Engineer: The target is Stage 0 sporulation protein A homolog.

Target sequence: MIHVLIVDDSVFSQKVTANLLKKVMQGEVIEISFASDGEEGLEKFRNLKPDFIFIDLLMPKLSGAELVRIVQKEGGSGVVVVTADVQKSVREEIEAQNVLAFVNKPLNDEKMRLLCDRMIKDDKNGSGMLSL

Starting minibinder: SSSEEEEERIRAVETKNMIELLTNMLKEGASAEEMKPLISELNIKHLRKLAEMSKEQGLDEIKAYAREVLAKKEAEEELAQ

Co-folded model of the target and the binder:
């Protein structure tokens, strides 16, 4: 079973992401949890210890970039950033934190498939950040 | 320009994602109470697309709600001019 935490302040975005994830990962047993801001995301990360965490960078309270830094510092793996178009400097900051993937919204079938292939391969250290 | 073309591609993907989500929720038997909050978040273009869907006879309440939300947002836009 694979446990995924989706952190995004838009319930619509949360459900779109979950719908695409379920569609692509048919045949896998997955559990999906949701958080609507960075503080809730951090609390659930610590309590649930998900296999993967999807983080939108633009959220109230604790920013997505701060959440990424904390999760990485606490030994989390499988960090996937899914966000709207951002400045190159922000993308470079996230890349330096050795996240699994950086995905520009909107998600689609192809992006989700490539992402899920990386998630299943468990090749987090040898391939560098996946950029979609 | 290329910026306008990219924005159109983004909107097309967003529309496809919306239709797939809502269609899948309908197929899985989502209740009106589960769907209404999502419908309230939709922009006018998405609401029009939802309101025009004719495939699911058992979910007339959802389409009626989408039309209600659409009318409210269109009225708000008109007053803002």
């Amino acid at each position: 079973m694979i446990h995924v935490l989706i952190v995004d302040d838009s319930v619509f975005s949360q459900k779109v992401t979950a719908n695409l994830l379920k569609k692509v990962m048919q045949g896998e047993v997955i559990e999906i949890s949701f958080a609507s801001d960075g503080e809730e995301g951090l609390e659930k990360f610590r309590n649930l210890k998900p296999d993967f965490i999807f983080i939108d960078l633009l959220m109230p309270k604790l920013s997505g970039a701060e959440l990424v830094r904390i999760v990485q510092k606490e030994g989390g793996s499988g960090v996937v950033v899914v966000t709207a178009d951002v400045q190159k400097s922000v993308r470079e900051e996230i890349e330096a934190q050795n996240v699994l993937a950086f995905v520009n919204k909107p998600l689609n079938d192809e992006k989700m498939r490539l992402l899920c292939d990386r998630m299943i391969k468990d090749d987090k250290n040898g391939s560098g950040m996946l950029s979609l | 320009s290329s910026s306008e073309e990219e924005e159109e591609r983004i909107r097309a993907v967003e529309t496809k994602n919306m239709i797939e989500l809502l269609t899948n929720m309908l197929k899985e038997g989502a209740s009106a109470e589960e769907m209404k909050p999502l419908i309230s978040e939709l922009n006018i273009k998405h609401l029009r697309k939802l309101a025009e869907m004719s495939k699911e006879q058992g979910l007339d309440e959802i389409k009626a709600y989408a039309r209600e939300v659409l009318a409210k947002k269109e009225a708000e836009e008109e007053l803002a001019q």

Analyst: Every structure and every shift in binding here comes from prediction, not measurement.

Engineer: The first round makes Asn24→Asp/Leu38→Gln, in the binder's first and second helices. What happens?

Analyst: The pair is predicted to destabilize the complex severely. Asn24 originally hydrogen-bonds to target Asn19, and Leu38 rests against target Val11, Phe12 and Lys15. The variant has no reliable placement. A polar amide may suit that greasy patch poorly, but either swap could be responsible.

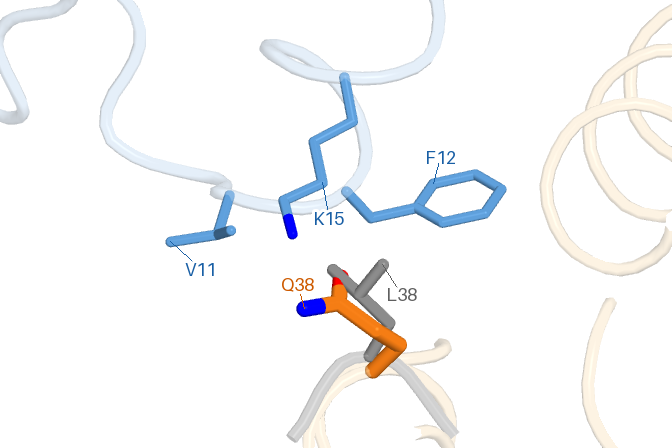
Leu38→Gln beside target Val11, Phe12 and Lys15, with the old side chain gray, the new one orange and target residues blue. Throughout, dashed lines are the polar contacts of just the one model drawn; only those that persist from model to model count as bonds in the text.

Engineer: What about reversing two binder charges with Glu20→Arg/Glu41→Lys?

Analyst: The modelled interface deteriorates sharply, leaving the binding mode uncertain. Glu20 normally forms a salt bridge with target Lys23, and Glu41 hydrogen-bonds to the backbone of target Phe12. Positive side chains probably suit neither role.

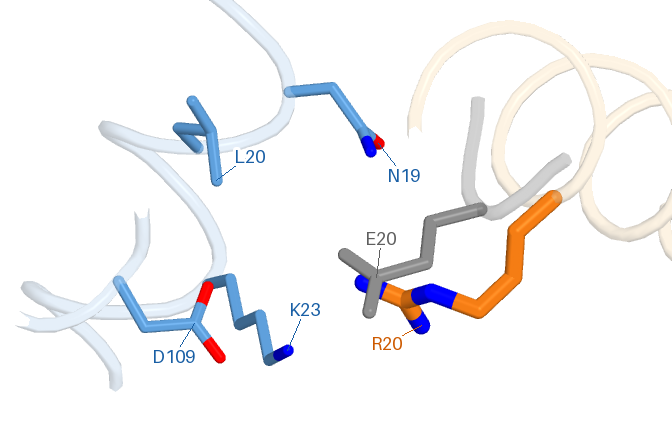
Glu20→Arg overlaid on the earlier pose, with target Asn19, Leu20, Lys23 and Asp109.

Engineer: And Leu21→His alone, in the first helix?

Analyst: That is predicted to be very damaging. Leu21 nestles among target Phe12, Lys15, Val16 and Asn19, whereas histidine yields no convincing arrangement. Its flat, polar ring likely fits this site less well than a branched hydrocarbon.

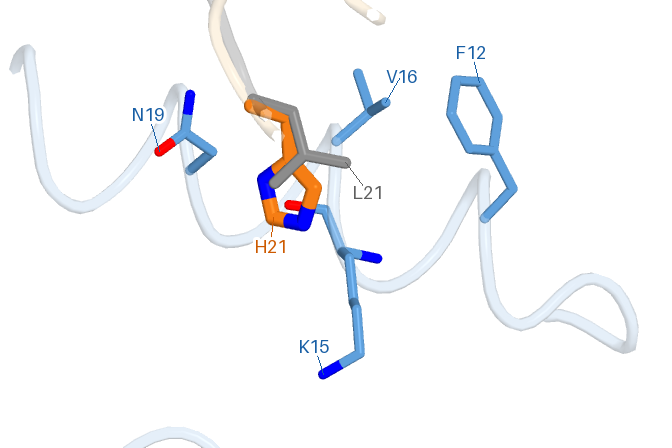
Leu21→His overlaid on the earlier pose, with target Phe12, Lys15, Val16 and Asn19.

Engineer: How does the binder fare with Asn24→Leu/Leu38→Met?

Analyst: These swaps are predicted to destabilize the complex. Met38 keeps leucine's three partners, but Leu24 only grazes target Asn19. Losing that hydrogen bond may be the cost, though the swaps are not separated. Binder Glu41 gains contacts with target Ser10 and Val11, evidently without compensating.

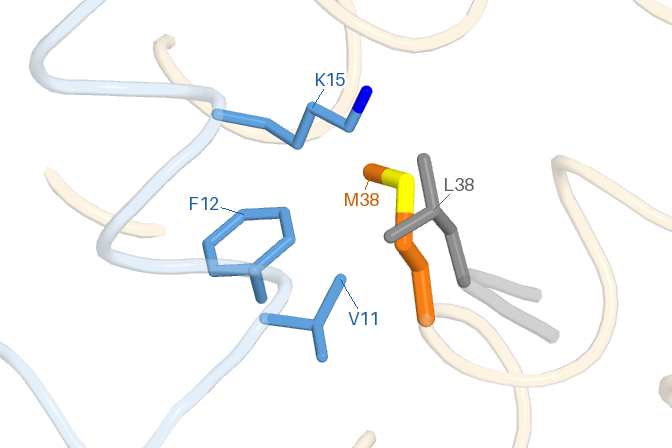
Leu38→Met beside target Val11, Phe12 and Lys15.

Engineer: What does Ile10→Phe do in the first helix?

Analyst: The modelled interface deteriorates. Both side chains lie against target Pro106, so the contacts do not explain the decline.

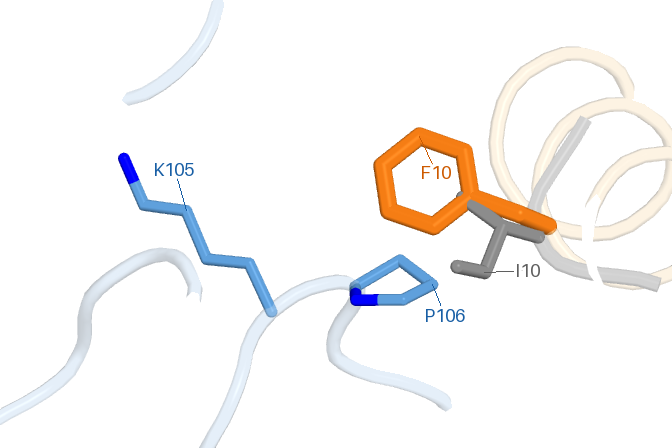
Ile10→Phe near target Lys105 and Pro106.

Engineer: One turn along that helix, how about Glu14→Asp?

Analyst: It is predicted to destabilize the complex greatly. Glu14 leans on target Pro106, and with aspartate the binder cannot be placed confidently. Since the charge is unchanged, the shorter reach or aspartate's weaker helix preference may matter.

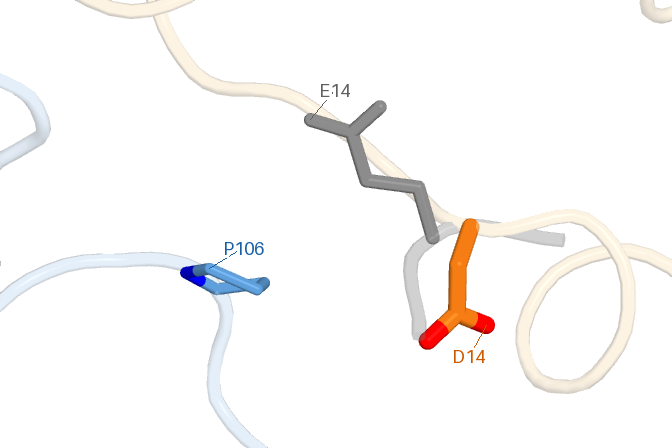
Glu14→Asp beside target Pro106.

Engineer: Next is Leu42→Gly, in a binder loop.

Analyst: This swap is predicted to be damaging. Leu42 touches target Phe12, while glycine makes no lasting contact. Removing the side chain probably uncovers part of the aromatic ring and may loosen the loop.

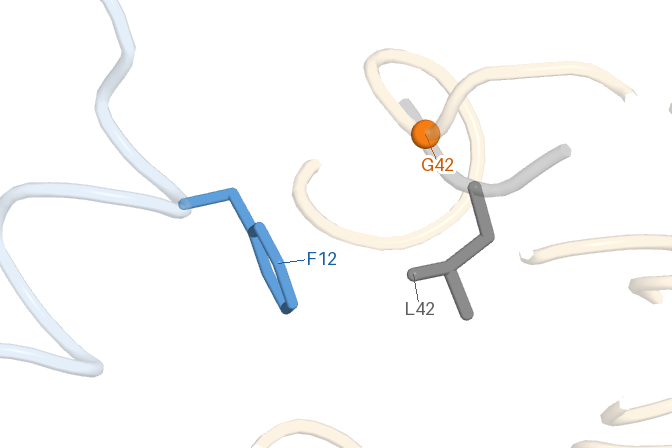
Leu42→Gly beside target Phe12.

Engineer: And Glu14→Tyr/Glu20→Leu, both in the first helix?

Analyst: Together they are predicted to be highly damaging, with no dependable bound arrangement. They replace the glutamates that meet target Pro106 and Lys23. Leucine cannot form the salt bridge, but tyrosine's bulk could also contribute.

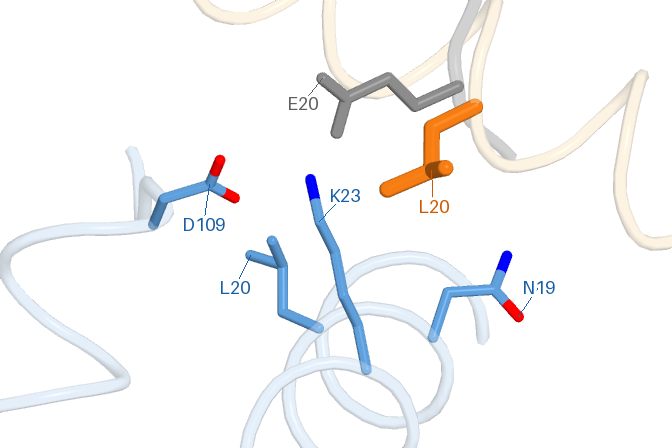
Glu20→Leu near target Asn19, Leu20, Lys23 and Asp109.

Engineer: What comes of Ser2→Leu/Met18→Gln, in the binder's opening loop and first helix?

Analyst: The modelled interface improves, making this the running best. Ser2 has no steady partner, while Leu2 just brushes target Asp85. Gln18 lies against target Phe12 as methionine does, and binder Leu22 now joins it. A closer fit around the ring may help, though neither swap can take the credit alone.

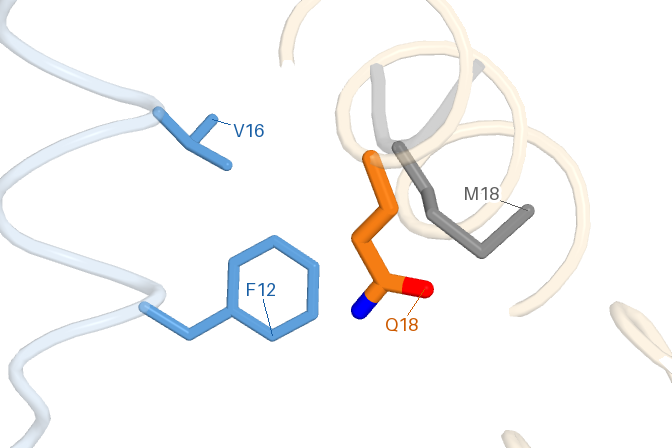
Met18→Gln beside target Phe12 and Val16.

Engineer: Building on that, what does Asn17→Lys do in the first helix?

Analyst: It is predicted to destabilize the complex badly. Asn17 sits against target Val16 and hydrogen-bonds to the backbone of target Leu107. With lysine, no trustworthy placement emerges, perhaps because a long, charged chain cannot reproduce the short amide's geometry.

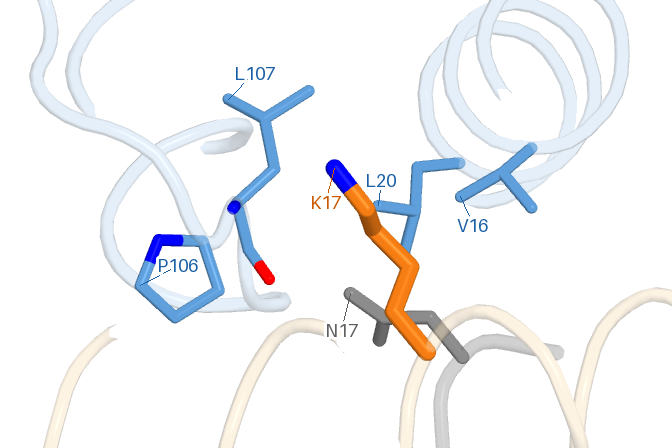
Asn17→Lys overlaid on the earlier pose, with target Val16, Leu20, Pro106 and Leu107.

Engineer: How about Ile39→Leu, in the second helix?

Analyst: That is predicted to be advantageous, and it is carried forward. Neither residue contacts the target steadily, but binder Glu41 gains packing against target Phe12. The benefit may be indirect, through leucine's greater helix preference or its fit within the binder.

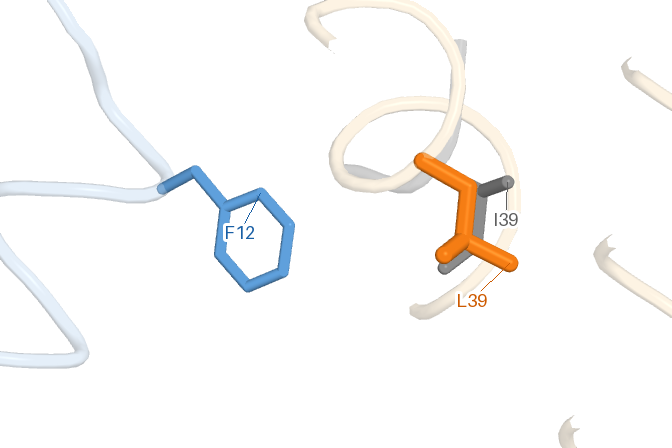
Ile39→Leu shown with target Phe12.

Engineer: What does Leu21→His do in this updated binder?

Analyst: Once more the modelled interface deteriorates steeply. Leucine's contacts with target Phe12, Lys15, Val16 and Asn19 give way to an uncertain placement. Seeing this in both backgrounds strengthens the case that histidine suits the site poorly.

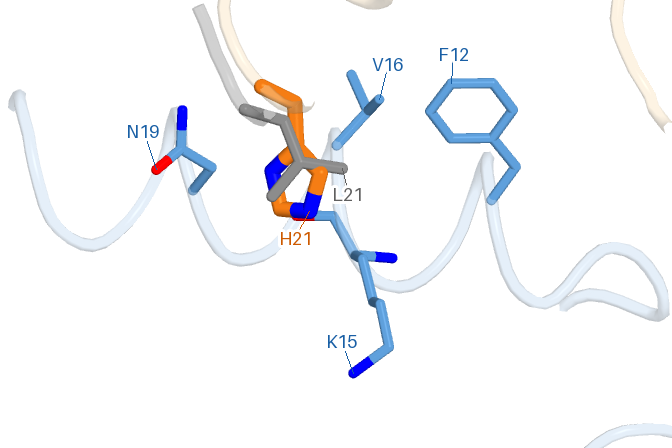
Leu21→His superimposed on the earlier pose, among target Phe12, Lys15, Val16 and Asn19.

Engineer: And Arg48→Glu, in the binder's third helix?

Analyst: The swap is predicted to stabilize the complex, so it joins the running best. Position 48 has no steady target contact either way. However, a close approach between binder Lys16 and target Lys23 disappears, so relief of that repulsion is one possible explanation.

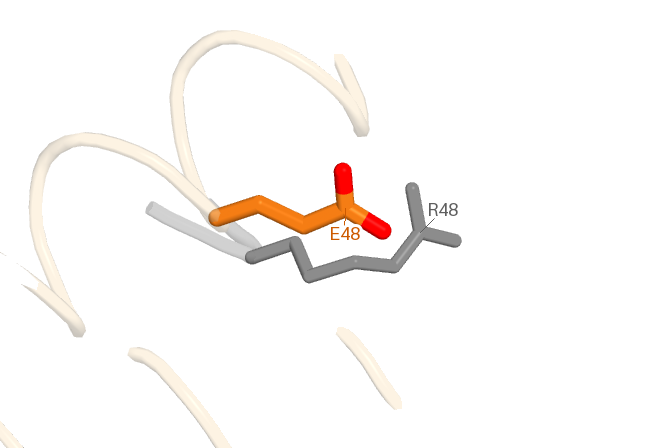
Arg48→Glu, with no target residue close enough to draw.

Engineer: This round makes Glu41→Leu, in the second helix. How does it go?

Analyst: It is predicted to be damaging. In the running best, Glu41 hydrogen-bonds to target Ser10 and the backbone of Val11 and Phe12, while also lying against Ser10 and Phe12. Leucine's side chain cannot make those bonds and merely skims Phe12. Binder Leu38 also loses touch with target Val11. This spot seems to prefer a hydrogen-bond acceptor.

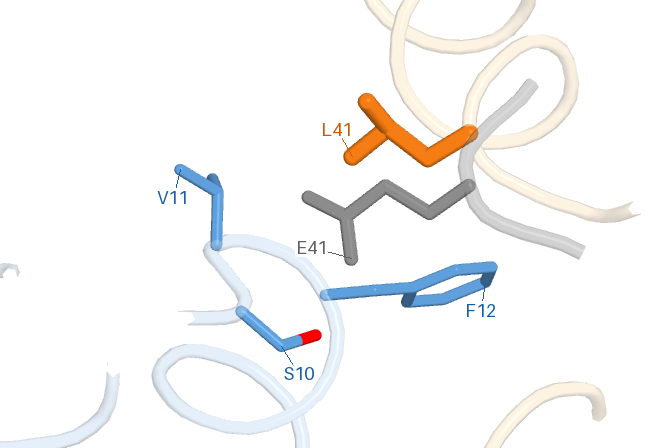
Glu41→Leu beside target Ser10, Val11 and Phe12.

Engineer: What about Leu22→Ile, in the first helix?

Analyst: The modelled interface deteriorates greatly. Both isomers touch target Phe12, so the contacts leave this unexplained. Isoleucine branches nearer the backbone, which might disturb the helix or its packing.

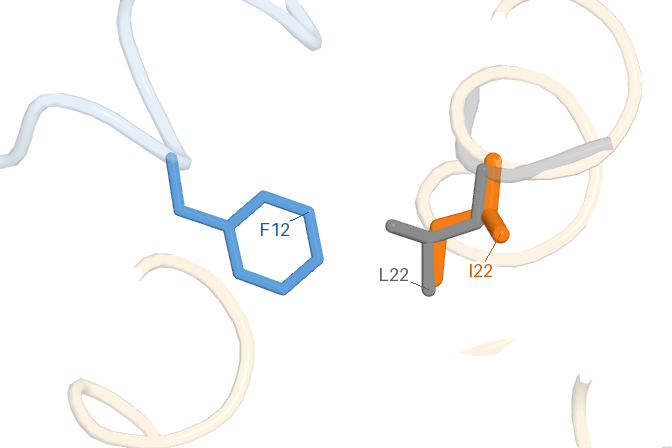
Leu22→Ile beside target Phe12.

Engineer: And Ala30→Ser, in a binder loop?

Analyst: It is predicted to be tolerated, with essentially no change. Neither residue has a steady target partner, which fits the neutral result. The running best keeps alanine.

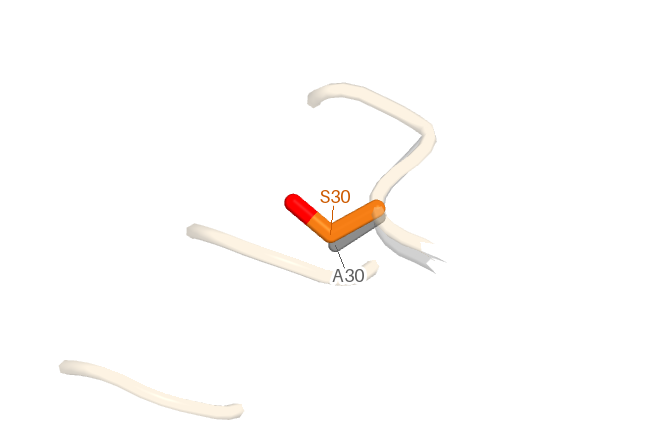
Ala30→Ser, with no target residue near enough to show.

Engineer: What happens with Glu20→Tyr, in the first helix?

Analyst: Tyrosine is predicted to destabilize the complex severely, and the binder's position becomes unclear. Glu20 pairs with target Lys23 despite sitting near the like-charged target Asp109. This single swap suggests that the salt bridge outweighs the repulsion, in keeping with the paired rounds containing arginine and leucine here.

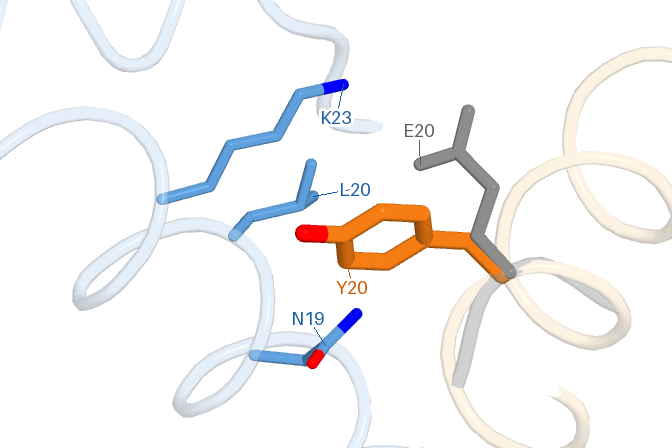
Glu20→Tyr overlaid on the earlier pose, with target Asn19, Leu20 and Lys23.

Engineer: Which design comes out best overall?

Analyst: The one carrying Ser2→Leu/Met18→Gln/Ile39→Leu/Arg48→Glu. Its modelled interface improves greatly on the start and is predicted with confidence.

Final sequence: SLSEEEEERIRAVETKNQIELLTNMLKEGASAEEMKPLLSELNIKHLEKLAEMSKEQGLDEIKAYAREVLAKKEAEEELAQ

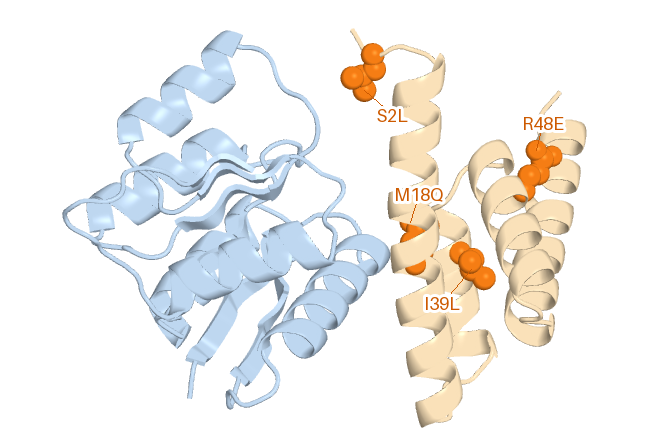
The whole final complex, with the target pale blue, the binder pale orange and side chains that differ from the start as orange spheres.

Engineer: So what does this target want from a binder?

Analyst: The predictions favor a snug, mostly hydrophobic cradle around target Phe12, built from binder Leu21, Leu22, Leu38 and Leu42, with Gln18 alongside. Binder Ile10 and Val13 cover a second patch at target Pro106. Shape appears to count as well as greasiness, since isoleucine at binder position 22 and phenylalanine at 10 both fare worse.

Around that packing, they favor specific polar partners: a short amide at binder Asn17 for the backbone of target Leu107, an acid at binder Glu20 for target Lys23, and another at binder Glu41 for target Ser10 and the adjoining backbone. Binder Asn24 probably helps through target Asn19, though no round isolates it.

The predictions argue against trading those polar groups for hydrophobic or positive ones, and against histidine at binder position 21, aspartate at 14 or glycine at 42. They also favor binder Leu39 and Glu48, so positions without direct target contact deserve attention too.